Target, a response regulator from Gammaproteobacteria (possibly a single domain of it): MTNETISLNEDFKDLLLCVEGNDVKRKELINMAASKFELSTKQAEGFVARNIHKLQQVNLINASGQKGKRTYHLSRSLQQRISSNEPFKSKLKPESEDLDGDKELIDEEVKTQVSLEMILSELEAYSDLQKRFPRSRAVVQGLLKETKKESIQLYGRLNALKKVIHATTQRSIPKC

Starting design, a 66-residue minibinder: MKREREEELRRAKREMRRAYSMIQEFSRRDDEVDDEDASDRIDEKFIEALKELLRMFRLMEEAEAQ

Predicted complex (target, then binder):
């Protein structure tokens, strides 16, 4: 029985195959992921960050450059694995399903965070409206109270997702 | 470097937990307030706490990206 040393997301492998040459800027990689997989910028940022982190831990990718202008250098070993070999066997569905489970959790986290940001803007609007339009204060105050309750629910959901994602990604002992 | 990231993440998680508790407390106390100025201040504090929560979330994402 032969086991791989690492697990690489097949979608990320396909993304790296689209990179011309050995180097790619972080922002370029994020833009490529957003376009190729029809992801929002925040979703693409998370997707790239997770996968780059995995590859850096096993020294398959090196980062260079300043904060905000990072360039990733793809090692020869990585390029050989993505172009000619599938260290992640042909049963992509089972391996994709494992990564799909993590991907689904992270997608849900991002969606919840965006909803909470929208609710924050709504709360700010209600706060402004009740001060500027005293005749509507009672109605606006009711809406503000309901929206505060919704924000608490969304944050609770976000916190739960964070805990689940953290527990799922930390298989090893917590002392790390 | 790795230790600094872990400490930063732990701090952000603690700050998020604390801010969450503040939001819950402000929500409960909202029904107890009977003057408009106090009610407005509670609303403002609630909004500020939520802003801080989202800022901490963004910091955690940045720490993970590095």
């Amino acid at each position: 029985m032969t086991n791989e040393t690492i697990s690489l997301n097949e979608d990320f492998k396909d993304l790296l195959l689209c990179v011309e040459g050995n180097d790619v800027k972080r922002k370029e990689l994020i833009n490529m992921a957003a376009s190729k997989f029809e992801l929002s910028t925040k979703q693409a940022e998370g997707f790239v960050a997770r996968n780059i982190h995995k590859l850096q831990q096993v020294n398959l990718i090196n980062a260079s450059g300043q904060k905000g202008k990072r360039t990733y250098h793809l090692s020869r070993s990585l390029q050989q694995r993505i172009s000619s070999n599938e260290p992640f066997k042909s049963k992509l569905k089972p391996e994709s399903e494992d990564l799909d489970g993590d991907k689904e959790l992270i997608d849900e986290e991002v969606k919840t965070q965006v909803s909470l940001e929208m609710i924050l803007s709504e709360l700010e609007a209600y706060s402004d409206l009740q001060k500027r339009f005293p005749r509507s204060r009672a109605v606006v105050q009711g809406l503000l109270k309901e929206t505060k309750k919704e924000s608490i629910q969304l944050y609770g959901r976000l916190n739960a997702l964070k805990k689940v994602i953290h527990a799922t990604t930390q298989r090893s002992i917590p002392k790390c | 470097m790795k230790r600094e990231r872990e400490e930063e993440l732990r701090r952000a998680k603690r700050e998020m937990r604390r801010a969450y508790s503040m939001i819950q407390e402000f929500s409960r106390r909202d029904d107890e307030v009977d003057d408009e100025d106090a009610s407005d201040r509670i609303d403002e504090k609630f909004i500020e706490a939520l802003k801080e929560l989202l800022r901490m979330f963004r910091l955690m994402e940045e720490a993970e990206a590095q």

The site lay on helices of the target, where a nonpolar stretch (Leu116, Leu120, Leu123, Ile152, Tyr155, Leu158) was bordered by charged residues, including Glu124, Lys131, Arg137, Lys148 and Lys162. The binder met it with two helices, the second supplying most of the contacts. All structures and binding effects described here were computed, and none were measured. Each trial edited the best design so far, called the template, and was compared with it.

Trial 1 combined I42N and F57V on the binder's second helix. Ile42 had no stable contact with the target, while Phe57 lay against the target's Gln113, Leu158 and Lys162. In silico, the pair raised affinity, and both edits entered the template. Asn42 grazed the target's Lys148, Val57 only brushed Gln113, Tyr155 and Lys162, and the binder's Asp43 now packed against Lys148. A smaller side chain at 57 may have let the helix settle more comfortably, but neither edit was tested alone.

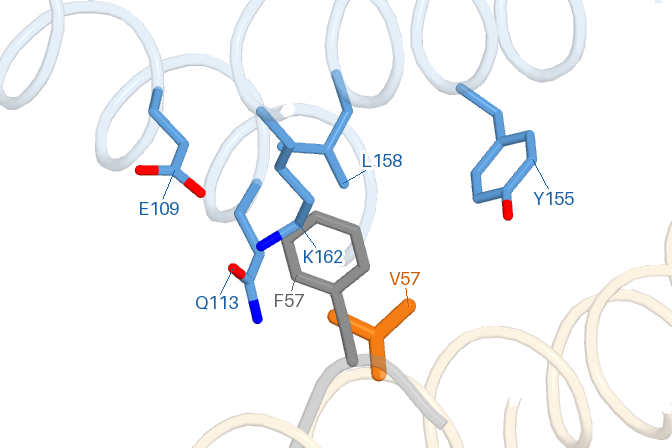
F57V beside the target's Gln113, Tyr155, Leu158 and Lys162, with the old side chain gray, the new one orange and target residues blue. Throughout, dashed lines are the polar contacts of just the one model drawn; the text goes by what most predictions agree on, which may be fewer bonds.

Trial 2 made D30E on the first helix, where Asp30 formed a salt bridge with the target's Lys148. Applied to the template, the edit was predicted to be binding-neutral and was not kept. Glu30 held the bridge and also leaned on the target's Lys145, while the binder's Phe46 lost contact with Leu123. Either acid apparently reached the flexible lysine well enough.

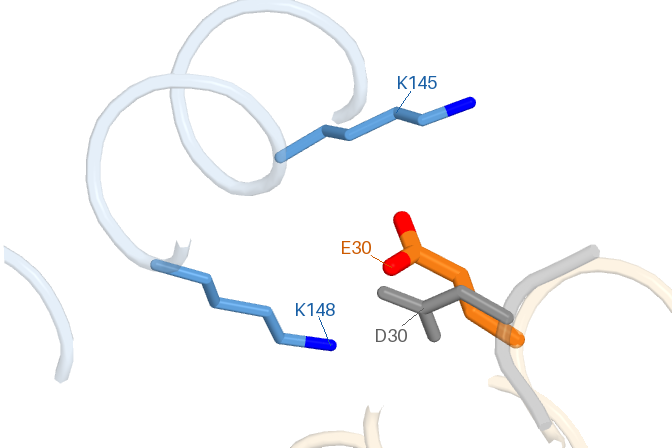
D30E with the target's Lys145 and Lys148.

Trial 3 made Q24L, at a first-helix position with no lasting target contact. What Q24L did, in the model, was boost binding, and it joined the template. Leu24 had no lasting contact either, so the contacts did not explain the gain. Leucine favors helices and may have steadied the binder itself.

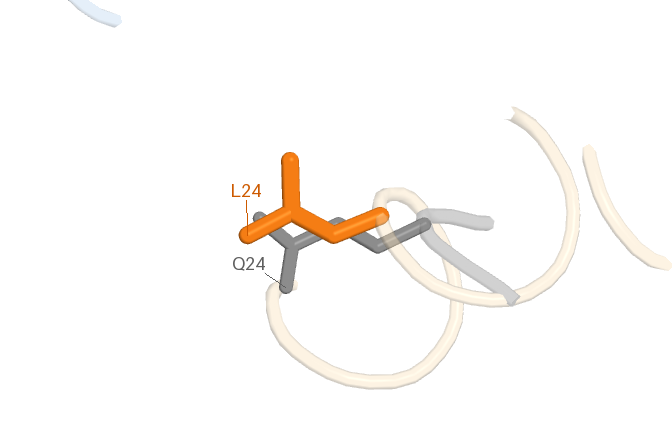
Q24L, with no target residue near enough to be drawn.

Trial 4 concerned E36V on the second helix. Glu36 engaged the target's Arg137 through packing, a salt bridge and a backbone hydrogen bond. Relative to the template, predicted affinity was neither raised nor lowered, and Glu36 stayed. Val36 only skimmed Arg137. Elsewhere, the binder's Leu24 met Ile152, and its Asp43 stopped packing against Lys148. The bridge may have been worth little because water competes for exposed charges, and the binder's Asp40 also paired with that arginine.

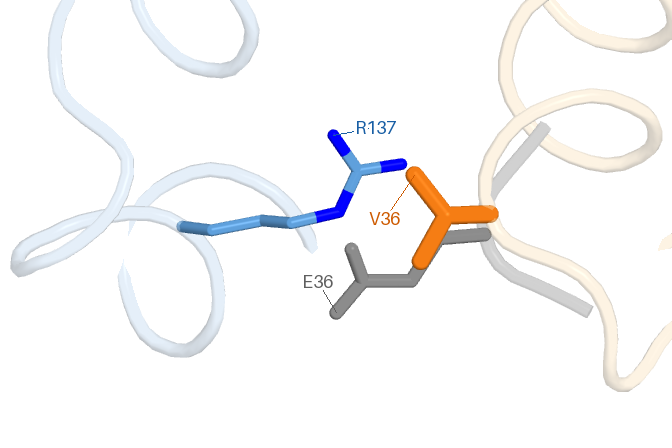
E36V with the target's Arg137.

Trial 5 made I23M on the first helix, where Ile23 rested on the target's Ile152. Compared with the template, I23M was predicted to enhance affinity, and it was carried forward. Met23 reached Ser151 as well as Ile152. The binder's Tyr20 and Leu24 also packed against Ile152, and Tyr20 formed a hydrogen bond to its backbone. The unbranched, flexible methionine probably allowed this part of the helix to fit more closely.

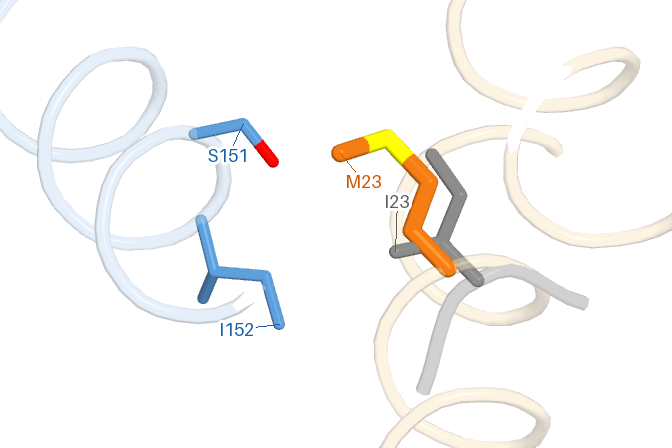
I23M with the target's Ser151 and Ile152.

Trial 6 made K51R on the second helix. Lys51 lay along the target's Leu120 and Glu124 and formed a salt bridge with the latter. In silico, the edit left affinity about the same, so it was set aside. Arg51 kept the bridge and the Leu120 contact, though not the packing on Glu124. Both residues offer a greasy stem with a positive tip, which seemed to suit this boundary between nonpolar and acidic surface.

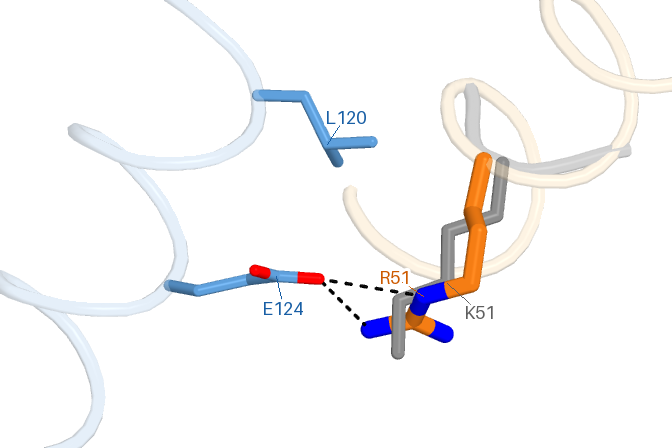
K51R with the target's Leu120 and Glu124.

Trial 7 made S39K, replacing a second-helix serine that hydrogen-bonded to the target's Gln141. Applied to the template, it was computed to have no real effect on binding, and Ser39 remained. Lys39 made only glancing contact with Gln141, and the binder's Asp30 lost a packing contact with Lys145. The serine's hydrogen bond appeared to contribute little.

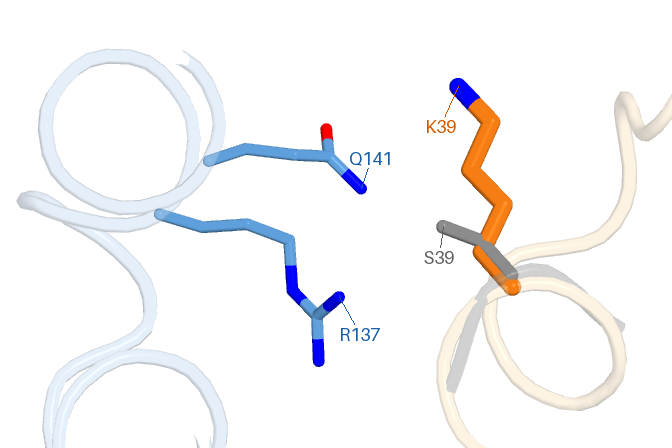
S39K with the target's Arg137 and Gln141.

Trial 8 made Y20F on the first helix. Tyr20 packed against the target's Ile152 and Tyr155 and hydrogen-bonded to the Ile152 backbone. What the edit did, basically, was leave predicted binding as it was, and the template kept tyrosine. Phe20 retained the packing but had no hydroxyl for the hydrogen bond, suggesting that the ring supplied most of what this position offered.

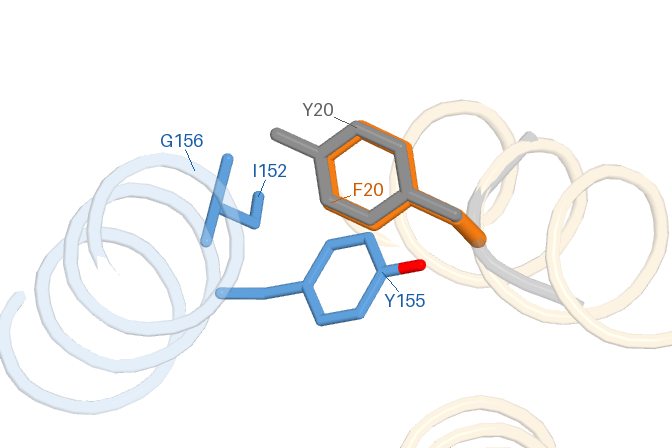
Y20F with the target's Ile152, Tyr155 and Gly156.

Trial 9 concerned D40N on the second helix. Asp40 hydrogen-bonded to the target's Gln130, lay against Lys131 and formed a salt bridge with Arg137. Relative to the template, modelled affinity hardly moved, and the edit was dropped. Asn40 kept the Gln130 and Lys131 contacts and exchanged the bridge for a hydrogen bond to Arg137, while the binder's Glu36 lost its backbone hydrogen bond to that arginine. A neutral polar group of the same shape seemed sufficient.

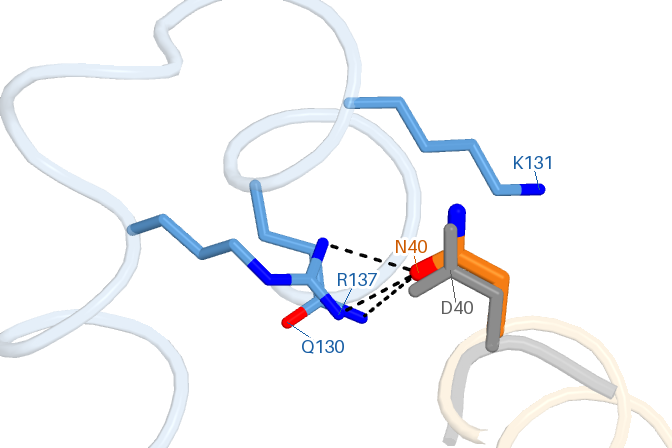
D40N with the target's Gln130, Lys131 and Arg137.

Trial 10 made L53W on the second helix, where Leu53 sat against the target's Tyr155. Compared with the template, L53W was predicted to reduce affinity sharply, and it was rejected. Trp53 touched Leu116 and Leu158 in addition to Tyr155. On the binder's first helix, however, Tyr20 lost its packing and hydrogen bond with Ile152, and Asp30 came away from Lys145. The bulky indole probably acted as a wedge, gaining local contacts at the expense of the overall fit.

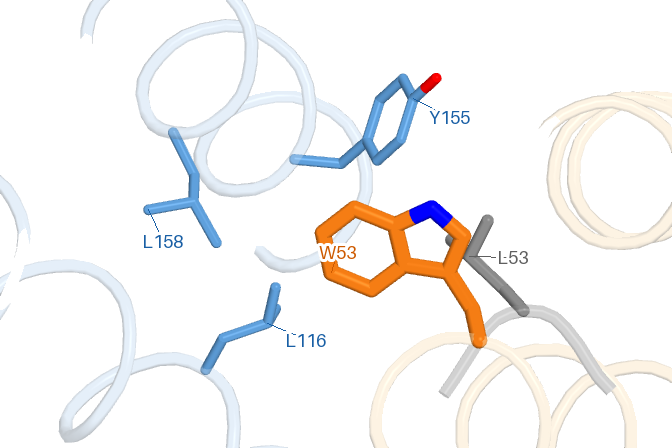
L53W with the target's Leu116, Tyr155 and Leu158.

Trial 11 returned to E36V, now in the template carrying Met23. Glu36 still had its packing, salt bridge and backbone hydrogen bond with the target's Arg137. In silico, the edit did not appreciably alter affinity, and it was not adopted. Val36 again just grazed the arginine, supporting the idea that this ion pair was dispensable.

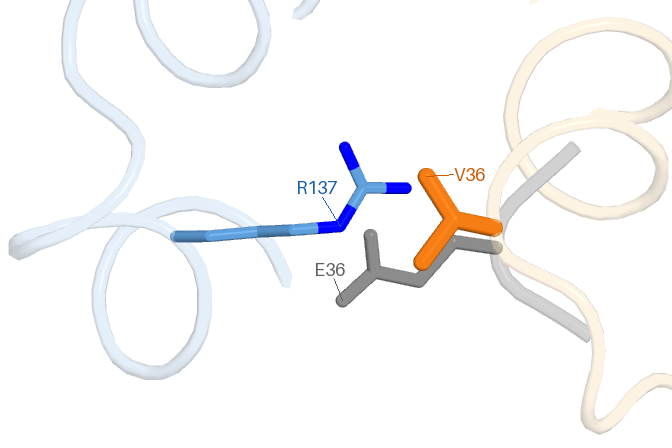
E36V with the target's Arg137.

Trial 12 combined F46Q and E61T on the second helix. Phe46 nestled among the target's Leu123, Lys148 and Ile152. Glu61 hydrogen-bonded to Gln113 and formed a salt bridge with Lys162, while sitting close to the like-charged Glu109. Applied to the template, the pair strongly disfavored binding in the model, and both edits were discarded.

Gln46 kept only Lys148, and Thr61 barely reached Gln113 and Lys162. The binder's Val57 gained Leu158, but its Tyr20 lost hold of Ile152 and its Asp30 of Lys145. Removing a ring from nonpolar surroundings and breaking a salt bridge were both plausible costs, and this trial could not separate them.

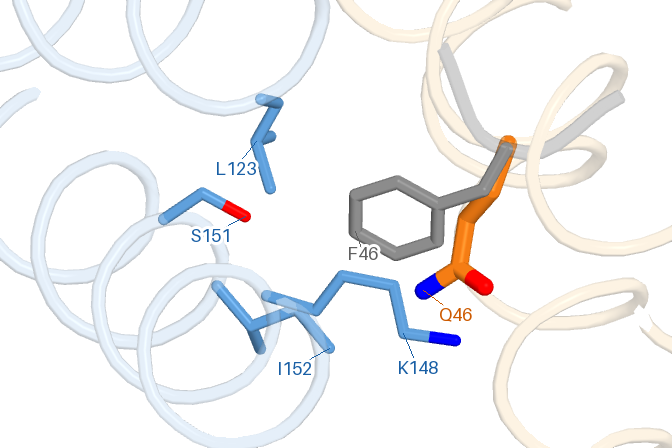
F46Q with the target's Leu123, Lys148, Ser151 and Ile152.

Trial 13 combined M16A and E61D. Met16, on the first helix, lay against the target's Tyr155, and Glu61 bonded to Gln113 and Lys162 near Glu109. What the pair did, according to the prediction, was strengthen binding, and both edits entered the template. Ala16 scarcely touched Tyr155, Asp61 kept the same partners as the glutamate, and the binder's Asp30 stopped packing against Lys145. These contacts did not account for the gain. Less crowding near Tyr155 or a shorter, less mobile acid might have helped, but neither edit could be credited alone.

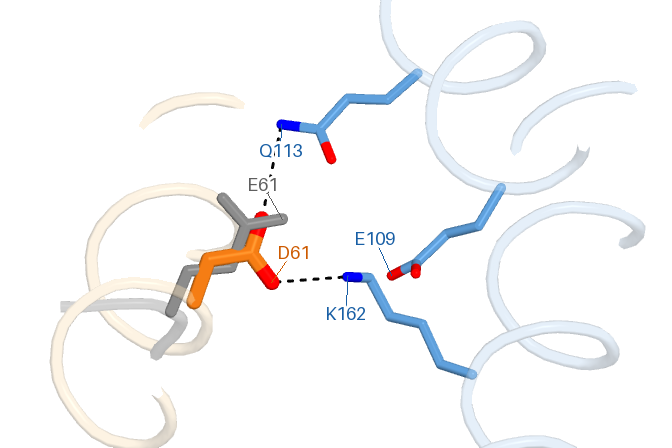
E61D with the target's Glu109, Gln113 and Lys162.

Trial 14 concerned D31E together with K51R. Asp31, on the first helix, by then only brushed the target's Lys145, while Lys51 lay on Leu120 and paired with Glu124. Relative to the template, computed affinity was essentially unchanged, and neither edit was kept. Glu31 and Arg51 reproduced the old contacts, as was reasonable for swaps that preserved charge.

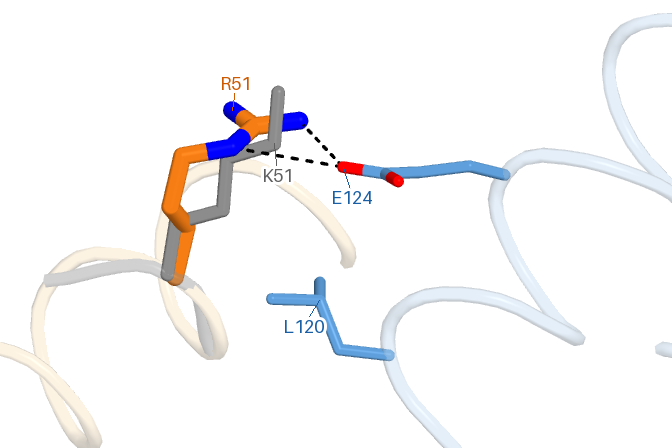
K51R with the target's Leu120 and Glu124.

Trial 15 applied E36V to the template that now included Ala16 and Asp61. Glu36 engaged the target's Arg137 as before. Compared with this template, the edit was predicted to preserve affinity, and it was left out. Val36 had only a marginal contact with Arg137, so the apparent tolerance of this position held across different backgrounds.

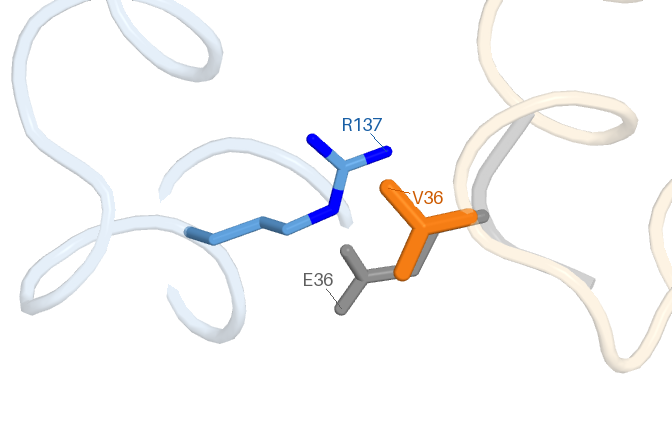
E36V with the target's Arg137.

Trial 16 made F46S alone, removing the ring that sat among the target's Leu123, Lys148 and Ile152. In silico, it lowered affinity, and Phe46 was retained. Ser46 touched only Lys148. The binder's Met23 regained a contact with Ser151, while its Asp40 lost Lys131. Like glutamine in trial 12, serine failed to cover Leu123 and Ile152, which pointed to a need for nonpolar bulk here, although glutamine's share of the earlier loss remained unknown.

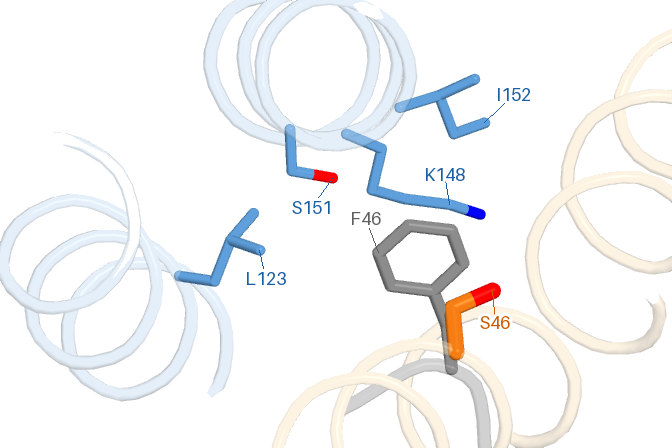
F46S with the target's Leu123, Lys148, Ser151 and Ile152.

The best design was the one from trial 13, carrying M16A, I23M, Q24L, I42N, F57V and E61D. It was predicted to bind far better than the starting design, with a confidently modelled interface.

Final design: MKREREEELRRAKREARRAYSMMLEFSRRDDEVDDEDASDRNDEKFIEALKELLRMVRLMDEAEAQ

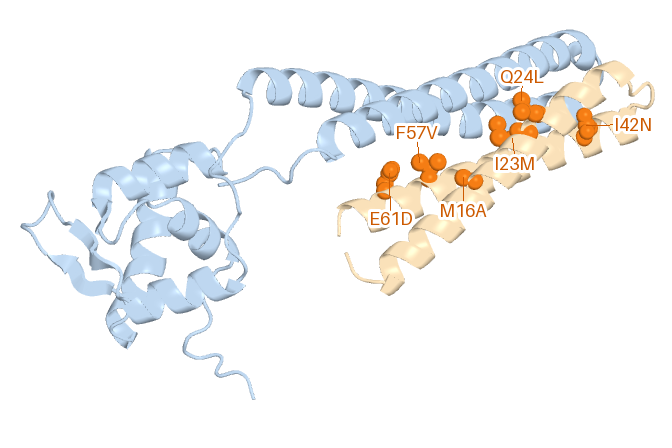
The final complex, with the target pale blue, the binder pale orange and the side chains that differ from the start shown as orange spheres.

Overall, the predictions favored a close-fitting nonpolar core. The binder's Phe46 covered the target's Leu123 and Ile152, and its Leu53 met Tyr155. Ile47, Leu50 and Leu54 lined the target's Leu123, Leu120 and Leu116, though they were never varied. On the binder's first helix, the predictions favored methionine at 23 and leucine at 24, near the target's Ile152, and accepted either tyrosine or phenylalanine at 20. Smaller residues at 16 and 57 appeared in favorable pairs, without separate evidence for either.

Around that core, the modelled design placed acids at 30 and 43 against the target's Lys148, at 44 against Lys131 and at 61 against Lys162, with bases at 51 and 58 facing Glu124 and Glu117. This rim was largely forgiving: either acid served at 30, either base served at 51, and the salt bridges from 36 and 40 or the hydrogen bond from 39 could each be given up singly. The predictions argued against tryptophan bulk at 53 and a small polar residue at 46, and, less certainly, against glutamine at 46 or losing the acid at 61.